The target, a globin domain-containing protein from aphids (Aphididae): MASSLSPLQISQLRDSWSVLAQDPTKLASALVIRLFKENPEYQSLFKRLKNLSMDELASNPQFISHASKVGAALGSTIDHLDKPEELETILTNLGIKHKKYGLTPKHFQVIGNVLVSMIAEAIGDSDPELLDLWKSSLSSVLNIVIAACNN

The starting design, a 94-residue helical minibinder: SEELRLAFLKMMARTALARARIRLAAARRSGEVSGEDTRALADLVGKLQRAAANPGDPSAPDEFRKAKERFRKVRRRIASPGFKKLLQEELAKA

The two are predicted to dock like this:
Amino acid sequence: MASSLSPLQISQLRDSWSVLAQDPTKLASALVIRLFKENPEYQSLFKRLKNLSMDELASNPQFISHASKVGAALGSTIDHLDKPEELETILTNLGIKHKKYGLTPKHFQVIGNVLVSMIAEAIGDSDPELLDLWKSSLSSVLNIVIAACNN
Amino acid sequence: SEELRLAFLKMMARTALARARIRLAAARRSGEVSGEDTRALADLVGKLQRAAANPGDPSAPDEFRKAKERFRKVRRRIASPGFKKLLQEELAKA
């Protein structure tokens, strides 16, 4: 993963991330809301959130706090793309932590698929090389998190 | 959202434009780059500048994709150790 990314590829990911996540909490909120809409059973994993409508979630302080942490974790991943050993440690710890909360490799795979779909919608057909870079990079990141989570 | 798509295209076009401008400057100094390739770089700079300025134009995504593919082909043709050195010098000026 990190050994295959060139400095140019890292720069492309960081530049496109800055457009996607001008407000990282807002991006992460959209990700989690879309996840819950497409996979309603995932909402029940959050005891404080499980009975809220999507409208209620968007303004709920606990949801916003969680979304802020998700956005920060995504940003930290991007910030460490040029530091592969540190990145692997960060992602491994993330996977271990979420295993304790009951998340499985399948949960992370579904989350990753939703994120890829959002990025694909933003890029459209204007830059297929950049979309492929995002897909392969996210796959590599997810593999580390998933391995730490249960494999 | 359409706003995010436009922002994304504008960013991609500006990035490609910066890369093309540096290569055009290096190409104008190089004895190894053909006049044809130098003109191709100048044409690409113009197209990328228009895409960056007008991301809302319905043709802009397709025109950018085509320009980027053309740029990739020109970059491959002009790659050489001598050109790489001139490119690094132009990058240092930026």

The site combined a largely nonpolar helical patch (target V19, L20, A122 and I123) with a neighbouring acidic stretch, running from the D125–D127 loop to E129. Binder helix 1 lay across the patch, and helix 3 met the loop. All structures and outcomes were computed rather than measured, with each mutation judged by how a structure prediction model rated the interface. Each mutant was built on, and compared with, the best design so far, termed the incumbent.

## Mutant 1: F8→L

F8→L, in helix 1, far outperformed the starting design in silico and became the incumbent. Like phenylalanine, leucine rested against target S16, V19 and I123, but it exchanged L20 for A122. An aliphatic side chain probably fitted this patch better than a bulky, rigid ring.

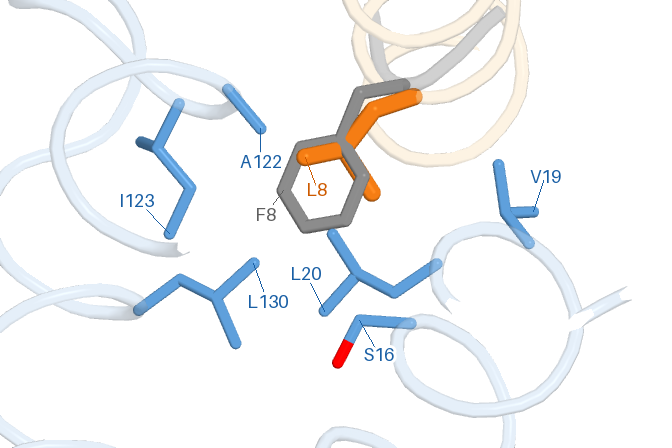
F8→L, with the old side chain in gray, the new in orange, and target S16, V19, L20, A122, I123 and L130 in blue. In every panel, a dashed line is a polar contact in that particular model; only those that persist from model to model count as bonds in the text.

## Mutant 2: R65→M

R65→M, in helix 3, scored far below the incumbent and was discarded. Arginine had lain against target S126 and P128, whereas methionine reached only S126. Removing a positive charge beside the acidic loop may also have mattered, although the arginine had formed no salt bridge.

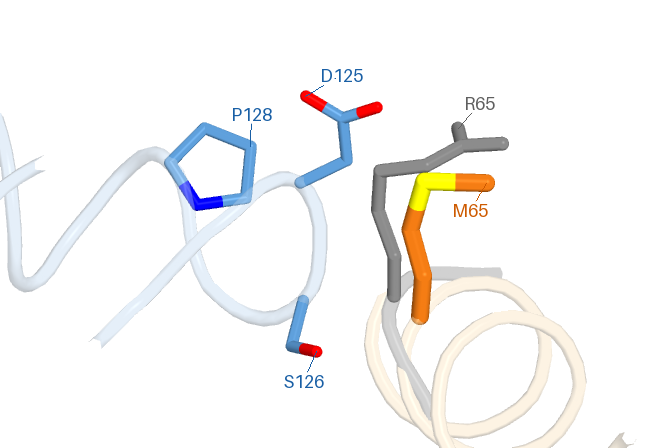
R65→M beside target D125, S126 and P128.

## Mutant 3: L8→Q

With L8→Q, the modelled interaction became much weaker, so leucine stayed. The mutant could not be placed reliably on the target. A polar amide was presumably ill suited to the space that leucine had filled among target V19, A122 and I123.

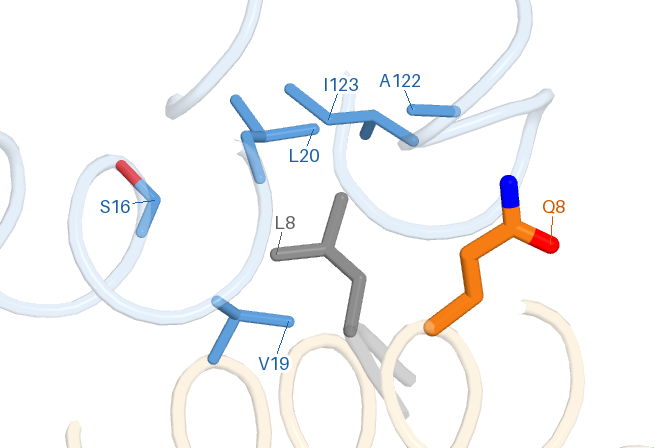
L8→Q among target S16, V19, L20, A122 and I123.

## Mutant 4: L8→G

L8→G was predicted to be strongly deleterious and was dropped. Again, the binding mode was uncertain. Glycine offers no side chain to cover the nonpolar patch and tends to destabilize helices, and either effect could have accounted for the loss.

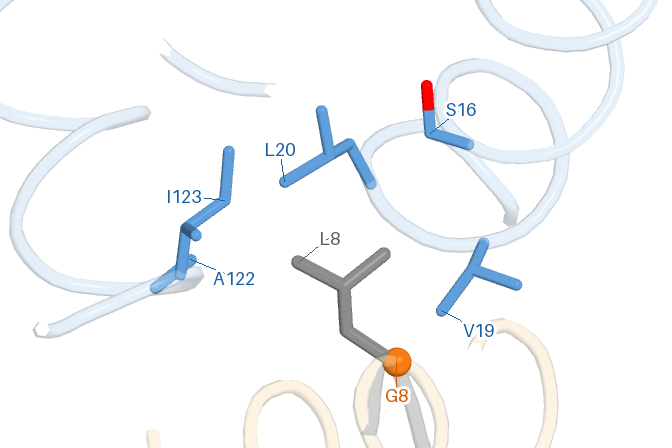
L8→G, laid onto the earlier design's pose, with target S16, V19, L20, A122 and I123.

## Mutant 5: K68→Y

Predicted binding was sharply reduced by K68→Y in helix 3, and the incumbent stood. Lysine had formed salt bridges with target D127 and E129. Tyrosine instead hydrogen-bonded to D127 and the E129 backbone and leaned on D127 and P128, while the binder shifted and its helix 1 contacts rearranged. Neutral hydrogen bonds apparently could not replace the charge pairing.

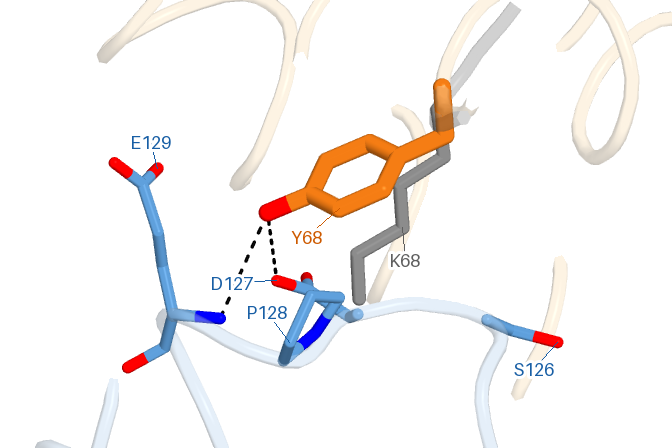
K68→Y near target S126, D127, P128 and E129, with the old binder laid onto the new pose.

## Mutant 6: K68→L

K68→L underperformed by a wide margin in silico and was rejected. No dependable arrangement of the complex emerged. Leucine cannot pair with target D127 or E129, so this result, together with that for tyrosine, suggested a need for positive charge.

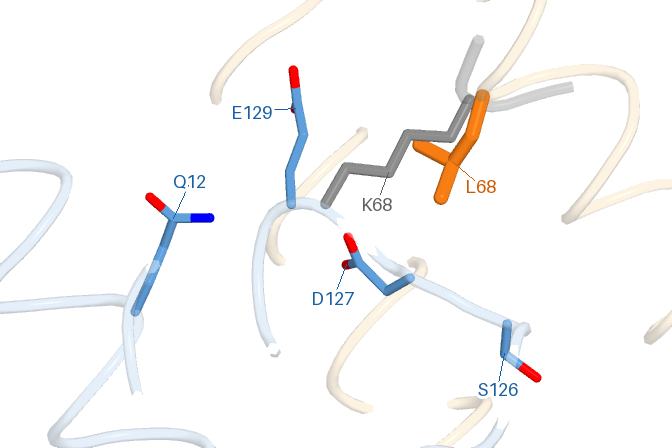
K68→L with target Q12, S126, D127 and E129.

## Mutant 7: R19→D

R19→D, in helix 1, scored above the incumbent and replaced it. Arginine had only grazed target L8 and Q12, and aspartate merely brushed target L8. Elsewhere, binder R75 gained a salt bridge to target E129, binder K68 moved its packing from D127 to E129, and binder R65 lost touch with P128. The benefit may have been indirect, since the local contacts did not explain it.

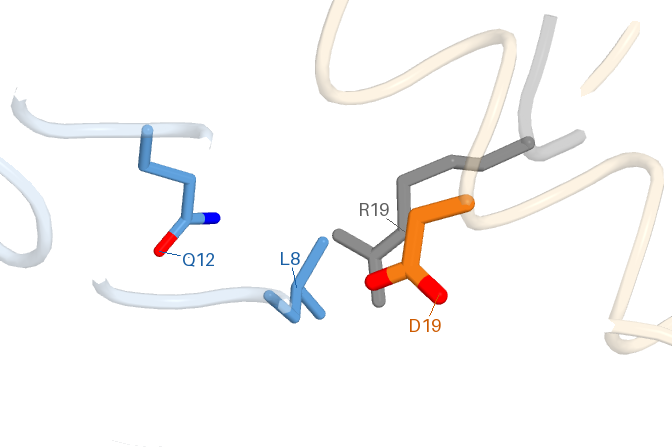
R19→D near target L8 and Q12.

## Mutant 8: P61→T

The modelled interaction weakened with P61→T, in helix 3, and proline was retained. Threonine settled against target S126, which proline had scarcely reached, so lost local contact was not the explanation. Proline may have helped to set the backbone geometry.

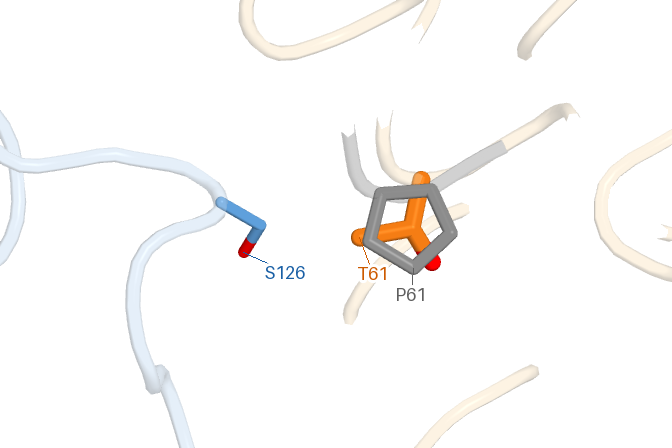
P61→T beside target S126.

## Mutant 9: F64→H

F64→H, in helix 3, was predicted to be beneficial and was carried forward. Phenylalanine had rested on target S126 and D127; histidine gave up S126 but stayed against D127 and hydrogen-bonded to it. Among other gains, binder R65 formed a backbone hydrogen bond with target S126. A ring able to donate a hydrogen bond plausibly suited this polar loop better.

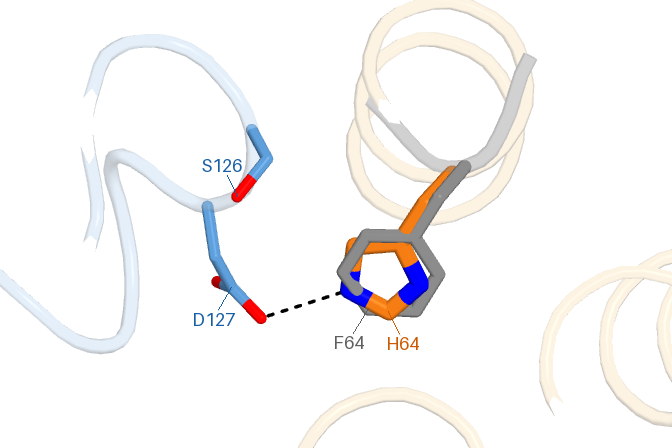
F64→H with target S126 and D127.

## Mutant 10: A18→R

A18→R, in helix 1, improved predicted binding and gave a new incumbent. Alanine had made no persistent contact, whereas arginine formed a hydrogen bond with target S11 and a salt bridge with target D15. Binder T15 also came against D15. The long cationic side chain seemed to extend the interface to groups beyond alanine's reach.

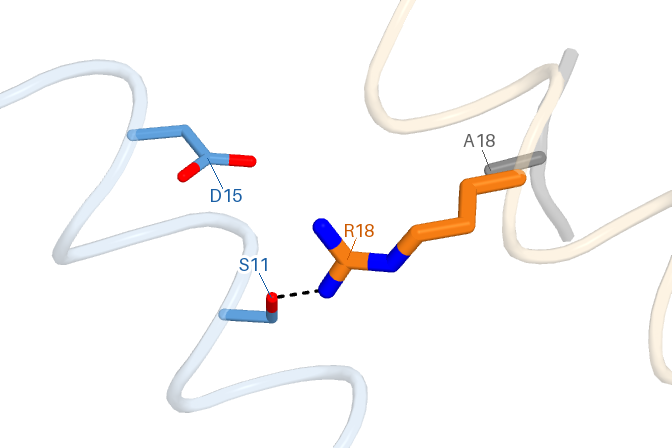
A18→R with target S11 and D15.

## Mutant 11: L91→V

L91→V, in helix 4, was predicted to be neutral and was not adopted. Both side chains sat against target P7 and L8, suggesting that the smaller one sufficed for this nonpolar contact.

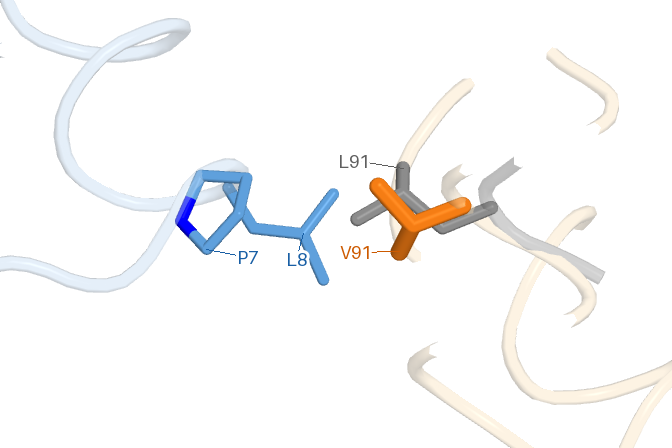
L91→V against target P7 and L8.

## Mutant 12: L9→E

L9→E, in helix 1, scored far below the incumbent and was set aside. Leucine had only skimmed target S126, yet the mutant had no reliable placement, so direct contacts explained little. Glutamate might have been repelled by the acidic loop or might have disturbed the binder's own fold.

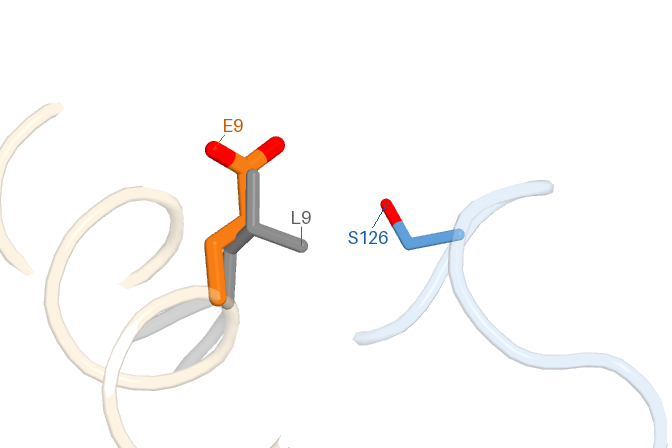
L9→E near target S126.

## Mutant 13: L17→A + A51→I + L91→V

The combination L17→A + A51→I + L91→V outperformed the incumbent in silico, and all three mutations were kept. Binder positions 17 (helix 1) and 51 (helix 2) had no lasting target contact before or after, and V91 preserved the contact with target P7 and L8. Binder H64 gained packing against target S126 and binder L87 against target L8, while binder K68 lost packing against E129. Because L91→V alone had been neutral, the other mutations probably contributed, perhaps by adjusting the helical bundle, but neither could be credited individually.

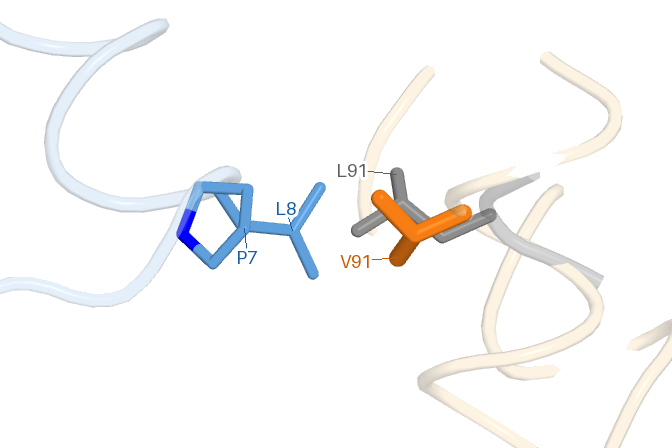
L91→V, from the combined mutant, with target P7 and L8.

## Mutant 14: V91→I

Predicted binding was essentially unchanged by V91→I, so valine remained. Isoleucine still met target L8 but no longer P7. The position appeared tolerant of different branched aliphatic residues.

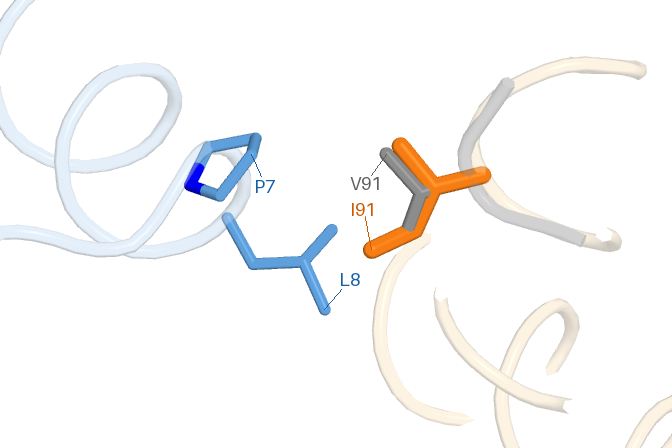
V91→I beside target P7 and L8.

## Mutant 15: L8→M

The binder mutation L8→M scored about level with the incumbent and was not taken up. Methionine kept leucine's contacts with target S16, V19, A122 and I123 and added L20, while binder L4 gained A122. The extra contact brought no evident advantage, and either flexible nonpolar side chain seemed to fill the patch adequately.

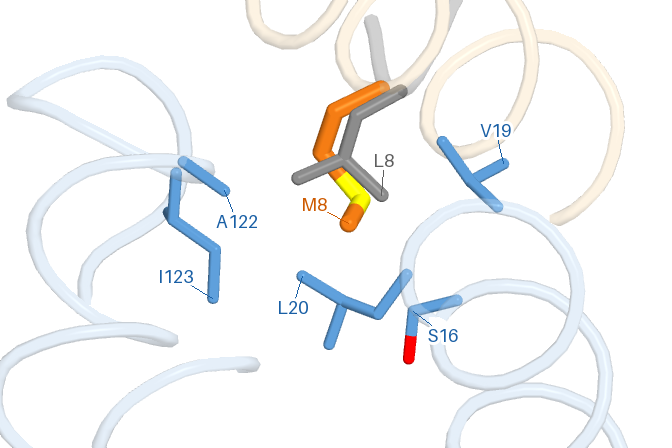
L8→M among target S16, V19, L20, A122 and I123.

## Mutant 16: R65→D

R65→D made the modelled interaction far weaker and was discarded. Arginine had lain along target S126 and P128, with a backbone hydrogen bond to S126; aspartate made only glancing contact with D125 and S126. Like methionine, it removed the positive charge, and it probably added repulsion from the acidic loop.

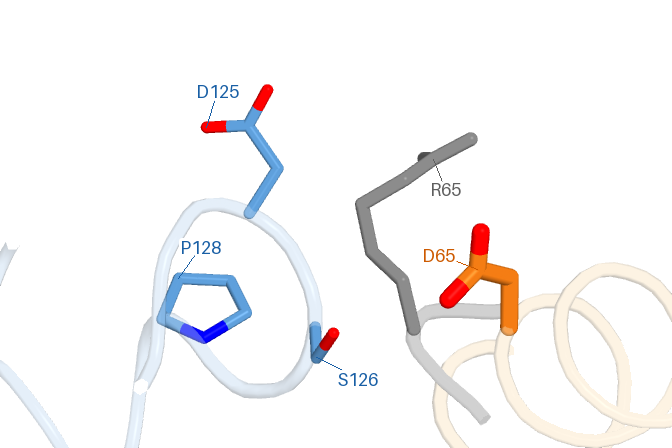
R65→D near target D125, S126 and P128.

## Mutant 17: H64→N

H64→N was predicted to be highly deleterious, leaving the incumbent in place. Histidine had touched target S126 and hydrogen-bonded to D127, but asparagine held no stable contact. The binder shifted, and its M12 and R65 lost contacts with the loop. Polarity alone seemed insufficient: the ring shared by phenylalanine and histidine probably supplied the necessary reach and packing.

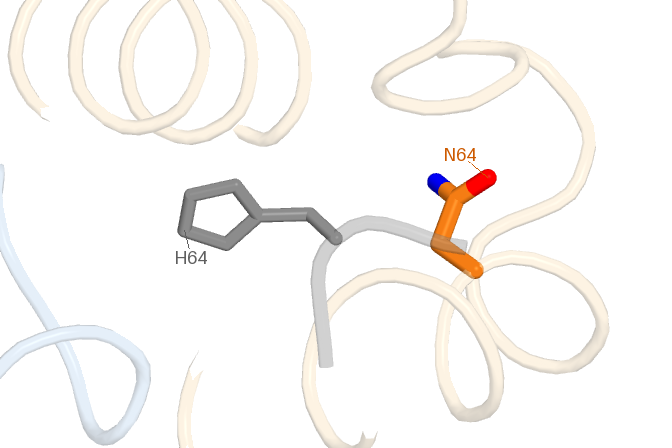
H64→N, with the old binder laid onto the new pose.

## What the predictions favoured

Mutant 13 was the best design overall and scored far above the start, with a confidently predicted interface. It carried F8→L + L17→A + A18→R + R19→D + A51→I + F64→H + L91→V.

Its sequence: SEELRLALLKMMARTAARDARIRLAAARRSGEVSGEDTRALADLVGKLQRIAANPGDPSAPDEHRKAKERFRKVRRRIASPGFKKLLQEEVAKA

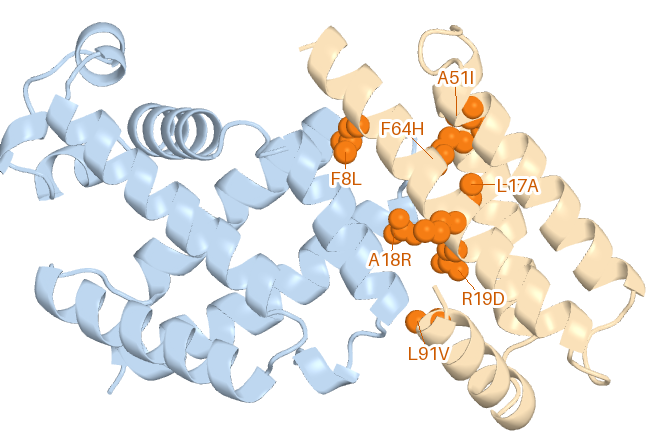
The final complex, with the target in pale blue, the binder in pale orange, and side chains that differ from the start as orange spheres.

Against target V19, A122 and I123, the predictions favoured leucine or methionine at binder position 8, flanked by nonpolar L4, M11 and M12. Along the acidic stretch, they favoured histidine at 64 to hydrogen-bond with target D127, arginine at 65 against S126 and P128, and lysine at 68 to pair with D127 and E129. They also favoured arginine at 18 opposite target D15 and, for less clear reasons, aspartate over arginine at 19. Position 91 accepted leucine, valine or isoleucine. The choices to avoid in the binder were phenylalanine, glutamine or glycine at 8, glutamate at 9, threonine at 61, asparagine at 64, and loss of the positive charge at 65 or 68.